# Fitting a minibinder to a helix of CaiE

A lone histidine stands out at this binding site. It is the only aromatic residue there, and it reaches in from a loop far away in sequence. Most of the remaining surface is helical, with alanines, valines and a leucine set among polar and positively charged side chains. The target is carnitine operon protein CaiE from Actinomycetota, and the binder is a 91-residue minibinder.

The target sequence: MPIYSFGGHHPDIHPTAFVHPDAVVIGAVSIGEHASIWPTAVLRADFGRIEVGARTSIQDGTVLHTSERWPTVVGADCVVGHNAHLEGATIEPGTLVGSMSTCLQGVVVGRSCIVGAGALLTEGTHVPEGNRALGVPASTFRPHPDRAAFDANHRLGVAKYVVNAARYVAELGCPPADRDDSSCASSPA

The starting binder: GGDAEELAADERAAIDVLRNMLSFLREIRELAKNGTKHLRALLQMTLRVLRAEHNRMEGKFAGPEFLRLLAQAVRMVDELQAVLAEQERRD

Nothing here is measured in an assay: all structures and effects on binding are computed.

At the start, the binder's first helix lays V17, N20, F24 and L31 along the target from A152 to R167. Its second helix adds L42, L43, M45, T46 and E53, with L42 and M45 meeting the target's histidine, H34. Each variant carries one binder mutation and is compared with the template, meaning the best design so far.

## 1. R to E at position 56

In the model, does R to E at position 56 tighten or loosen the complex? It loosens it.

R56, on the binder's second helix, sits close to the target's R155, another positive charge. Glutamate could in principle turn repulsion into attraction, but the variant has no reliable modelled placement, so contacts cannot explain the loss.

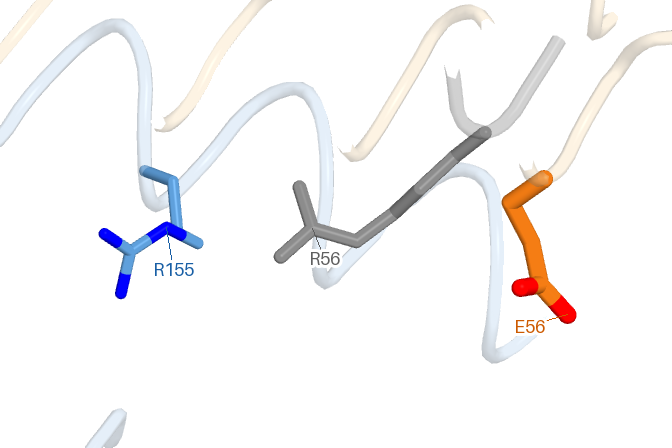
R to E at position 56 beside the target's R155, with the old side chain in gray, the new one in orange and target residues in blue. Throughout, dashed lines are the polar contacts of just the one model drawn; only those that persist from model to model count as bonds in the text.

## 2. E to Y at position 53

Would a colleague be right to expect poorer binding from E to Y at position 53? Yes, predicted binding is far poorer.

E53, on the second helix, rests against the target's A152 and forms a salt bridge with its R155. Tyrosine has no charge to offer the arginine, which may be why the model finds no convincing way to dock this variant.

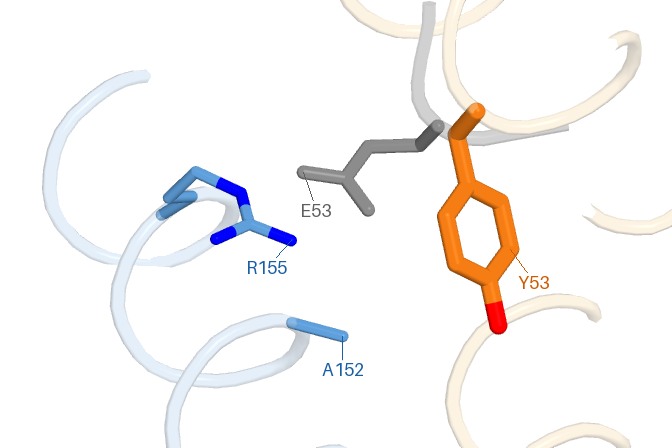
E to Y at position 53, laid onto the template's pose, with the target's A152 and R155.

## 3. M to I at position 21

Does the binder hold the target better with M to I at position 21? No, it is predicted to bind worse.

M21, on the first helix, only grazes the target's L156. Isoleucine branches near the backbone and may fit less easily than flexible methionine, though the variant's placement is too uncertain to tell.

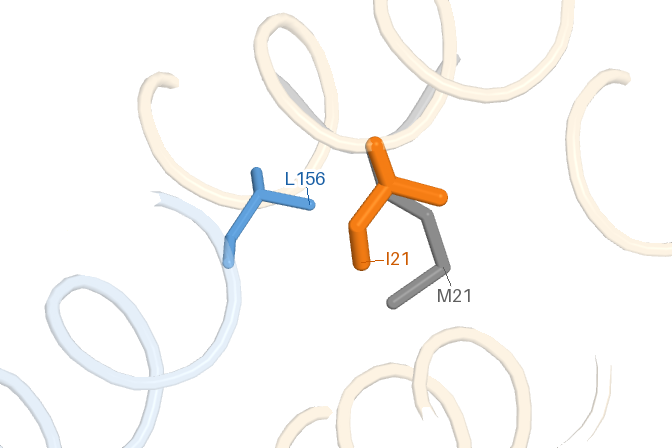
M to I at position 21, with the target's L156.

## 4. R to Y at position 56

Is R to Y at position 56 likely to strengthen binding? No, the prediction is that it weakens it.

Tyrosine removes the like charge beside the target's R155, yet no dependable complex emerges. Since both an acidic and a neutral replacement lose ground, the binder's arginine may contribute something that outweighs the repulsion.

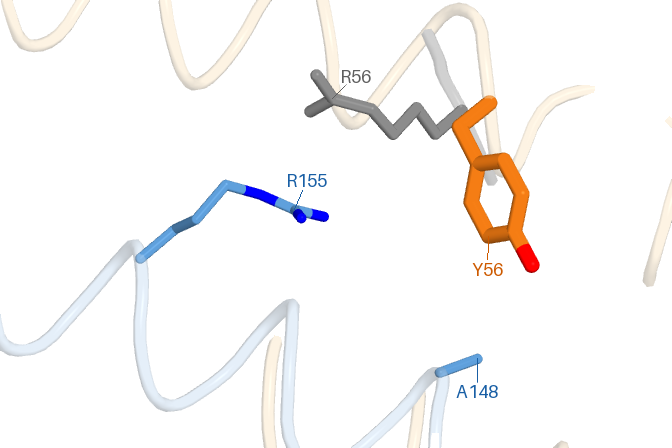
R to Y at position 56, laid onto the template's pose, with the target's A148 and R155.

## 5. N to G at position 20

Does N to G at position 20 help, hurt or make no difference? It hurts predicted binding badly.

N20, on the first helix, makes a hydrogen bond to the target's N153. Glycine has no side chain to make that bond and also tends to destabilize helices. Either effect could explain why the model cannot settle on a bound arrangement.

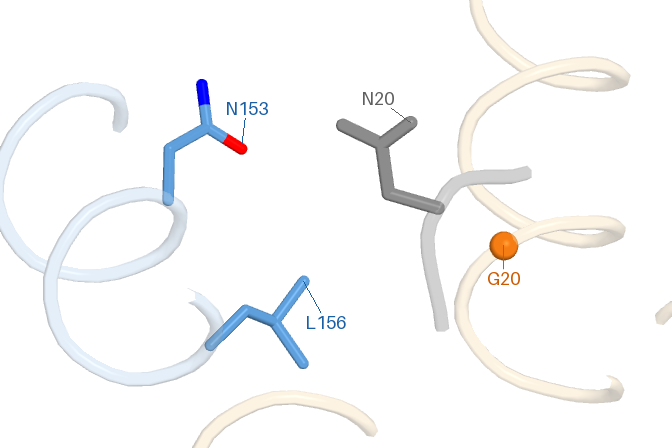
N to G at position 20, with the target's N153 and L156.

## 6. E to K at position 53

Does E to K at position 53 make the modelled complex tighter or looser? Much looser.

Lysine puts a positive charge where glutamate pairs with the target's R155. The variant has no trustworthy docking to inspect, but trading a salt bridge for repulsion is a likely cause.

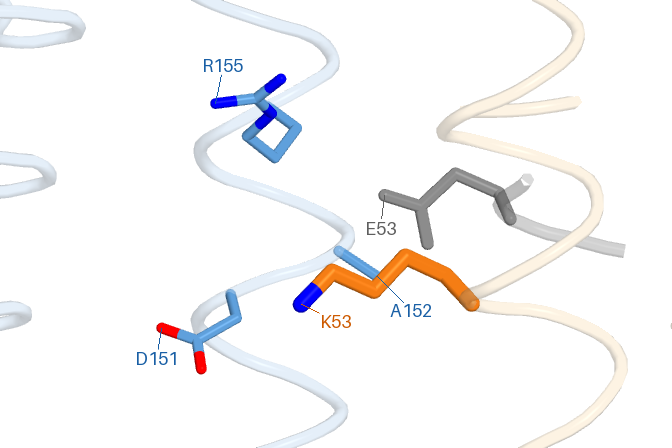
E to K at position 53, with the target's D151, A152 and R155.

## 7. T to W at position 36

Is it true that T to W at position 36 gives a weaker binder than the template? Yes, according to the prediction.

T36 lies in a binder loop and just brushes the target's A170. A tryptophan could offer more surface, but it may be too bulky for this loop. With the binder's placement unresolved, that remains a guess.

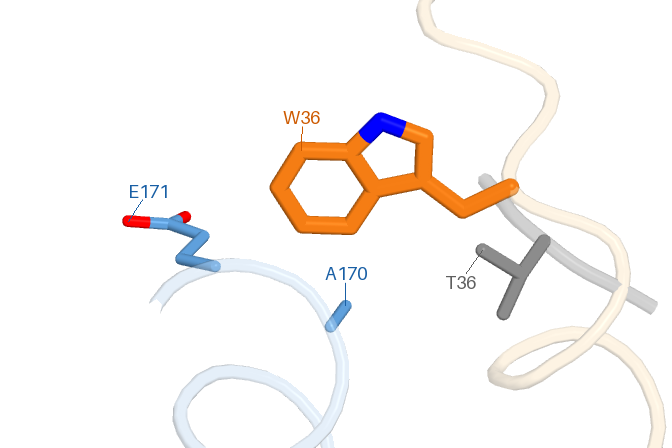
T to W at position 36, laid onto the template's pose, with the target's A170 and E171.

## 8. N to F at position 20

Is binding better with N to F at position 20? No, computed binding is worse.

Phenylalanine cannot replace the hydrogen bond to the target's N153, and the model is again unsure where the binder sits. Losses with both tiny glycine and a large ring suggest that asparagine's polar amide is what matters.

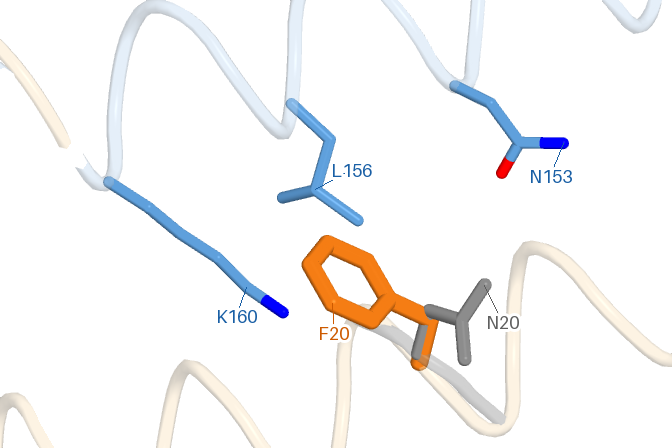
N to F at position 20, laid onto the template's pose, with the target's N153, L156 and K160.

## 9. M to Q at position 21

Should we expect M to Q at position 21 to strengthen binding? No, it is expected to weaken it.

Glutamine is close to methionine in size but polar, and it yields no clear bound structure. The faint original contact with the target's L156 explains little. Given the isoleucine result, this position may need both flexibility and a nonpolar side chain.

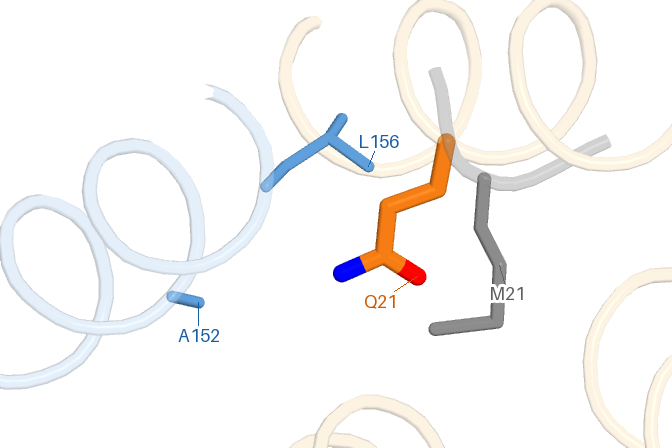
M to Q at position 21, with the target's A152 and L156.

## 10. L to I at position 50

How does L to I at position 50 rate: helpful, harmful or neutral? Very helpful in the model, and this variant replaces the starting design as the template.

Both side chains, on the second helix, only skim the target's L156, and elsewhere the binder's L42 loses its packing against the target's A166. These contacts do not explain the gain. Moving the side chain's branch point may alter how the binder's helices sit together.

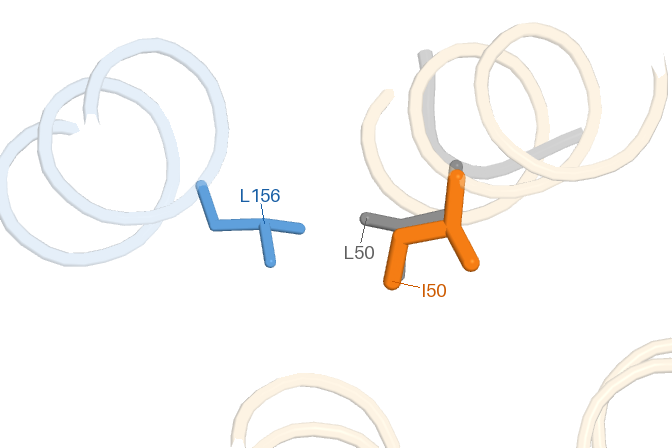
L to I at position 50, with the target's L156.

## 11. D to K at position 10

Does D to K at position 10 tighten or loosen the computed complex? It tightens it, and K10 joins I50 in the template.

D10, on the first helix, holds a negative charge near D146 in a target loop. Lysine makes only glancing contact with that aspartate, so the benefit probably comes from relieving repulsion, with no salt bridge needed.

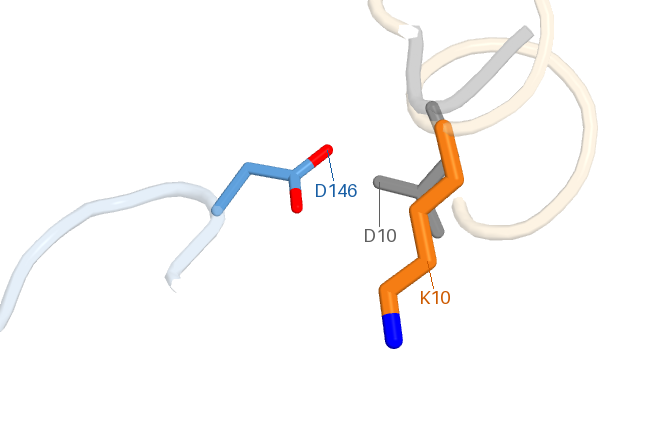
D to K at position 10, with the target's D146.

## 12. V to S at position 17

Suppose a colleague thinks V to S at position 17 weakens binding: does the model agree? Yes, it predicts a large loss.

In the template, V17 on the first helix nestles against the target's A149 and A152. Their methyl groups suit a compact, nonpolar partner. Serine is smaller and polar, so it probably covers them poorly, and the variant cannot be placed with confidence.

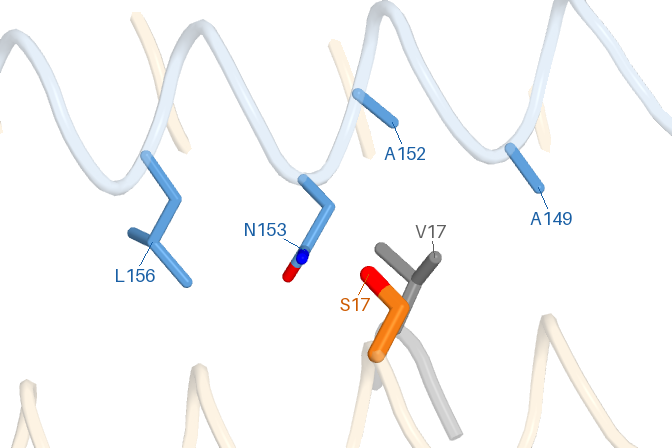
V to S at position 17, with the target's A149, A152, N153 and L156.

## 13. E to Y at position 53, with K10 and I50

Does the updated template bind better with E to Y at position 53? No, far worse in the prediction.

This time there is a modelled complex to inspect. Tyrosine keeps the contact with the target's A152 but loses the salt bridge to R155. The binder's R56, which leans against R155 in the template, loses that contact too. Touching A152 is apparently no substitute for engaging the arginine.

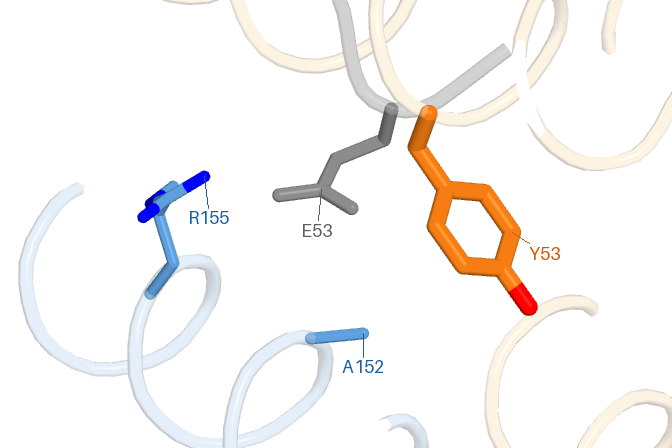
E to Y at position 53, with the target's A152 and R155.

## 14. L to V at position 42

Is L to V at position 42 likely to strengthen binding? Yes, predicted binding improves, and V42 is carried forward with K10 and I50.

In the template, L42 on the second helix makes only light contact with the target's H34, V162 and A166. Valine fits snugly against V162, V163 and A166. The binder's T36 now packs against the target's A170, and its H38 against A166 and V169, although its V17 gives up A149. The shorter side chain seems to let this end of the binder settle closer.

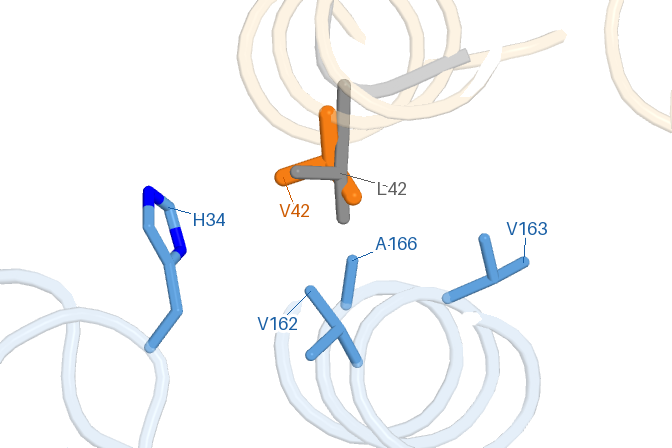
L to V at position 42, with the target's H34, V162, V163 and A166.

## 15. M to Q at position 45

Is M to Q at position 45 a help, a hindrance or neutral? About neutral in the model, so the template keeps methionine.

M45, on the second helix, lies against the target's H34, while glutamine hardly reaches it. That suggests close packing on the histidine adds little.

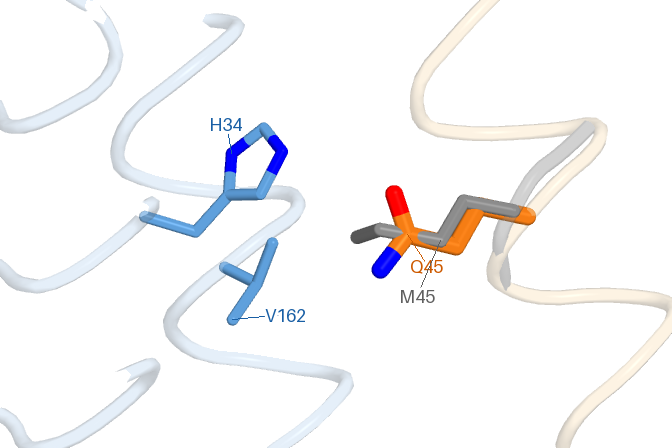
M to Q at position 45, with the target's H34 and V162.

## 16. I to W at position 50

In the model, does I to W at position 50 tighten or loosen the complex? It loosens it greatly.

Tryptophan presses against the target's L156 and A159, where isoleucine merely brushes L156. Meanwhile, the binder's R56 loses its packing against the target's R155. The big ring may act as a wedge, gaining local contact at the expense of the fit nearby.

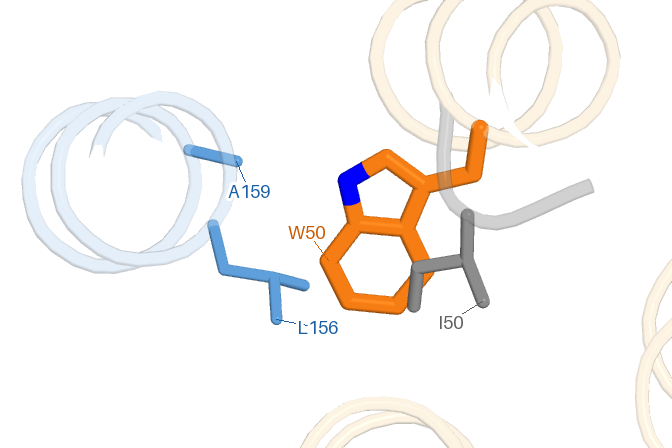
I to W at position 50, with the target's L156 and A159.

## 17. E to H at position 53

Is it fair to suspect that E to H at position 53 binds more poorly than the template? Yes, its predicted binding is weaker.

Histidine still rests on the target's A152, but it is mostly uncharged at neutral pH and makes no salt bridge with R155. As with tyrosine and lysine, the missing negative charge is the likely reason.

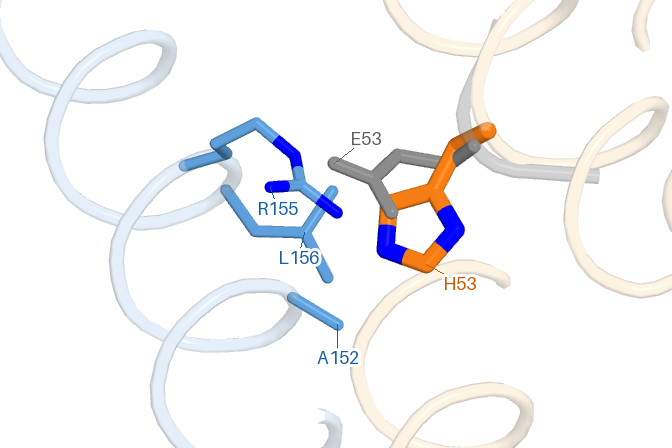
E to H at position 53, with the target's A152, R155 and L156.

## 18. F to L at position 24

Does the binder do better with F to L at position 24? No, modelled binding is about the same, and the template keeps phenylalanine.

F24, on the first helix, spans the target's A159, K160 and V163. Leucine retains only K160, and the binder's T36 loses its packing against the target's A170. The contacts do not explain why this costs so little, though a smaller hydrophobic side chain may simply suffice.

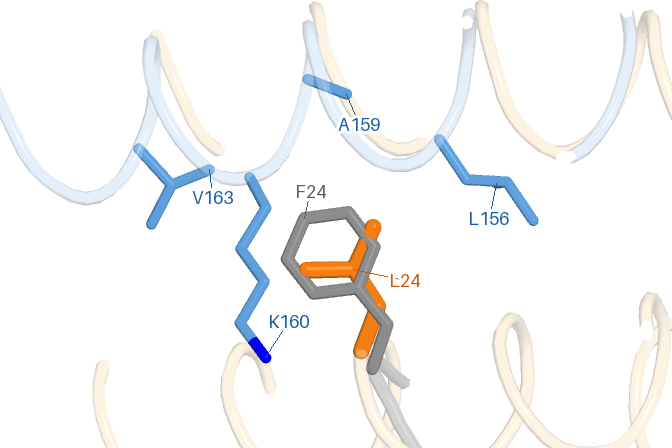
F to L at position 24, with the target's L156, A159, K160 and V163.

## What this target wants from a binder

The best design is variant 14, which combines D to K at position 10, L to V at position 42 and L to I at position 50. It ranks far above the start in predicted binding, and its interface is modelled with confidence.

Its sequence: GGDAEELAAKERAAIDVLRNMLSFLREIRELAKNGTKHLRAVLQMTLRVIRAEHNRMEGKFAGPEFLRLLAQAVRMVDELQAVLAEQERRD

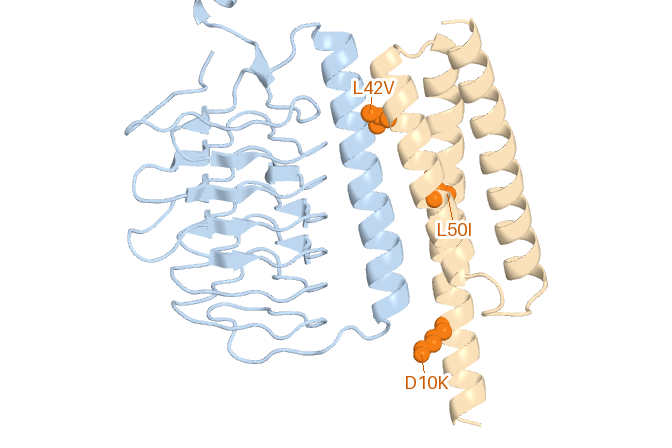
The whole final complex, with the target in pale blue, the binder in pale orange and side chains that differ from the start as orange spheres.

The predictions favor specific polar partners at one end of the site: glutamate at binder position 53 for the target's R155, and asparagine at position 20, which hydrogen bonds to the target's N153 and K160 in the final complex. Lysine is preferred to aspartate at position 10, near the target's D146. Charge matching has limits, however, since the binder's R56 beats both replacements despite sitting beside R155.

Along the target's alanines and valines, the predictions favor compact hydrophobic side chains, with valine at binder positions 17 and 42. Near the target's L156, they prefer isoleucine at position 50 and methionine at position 21. Positions 24 and 45 tolerate leucine and glutamine, respectively. The binder's L31, H38, L39, L43 and T46 also line the interface, but no variant tests them.

The changes to avoid, by these predictions, are removing the acid at position 53 or the amide at position 20, making position 17 small and polar, and putting tryptophan at position 36 or 50.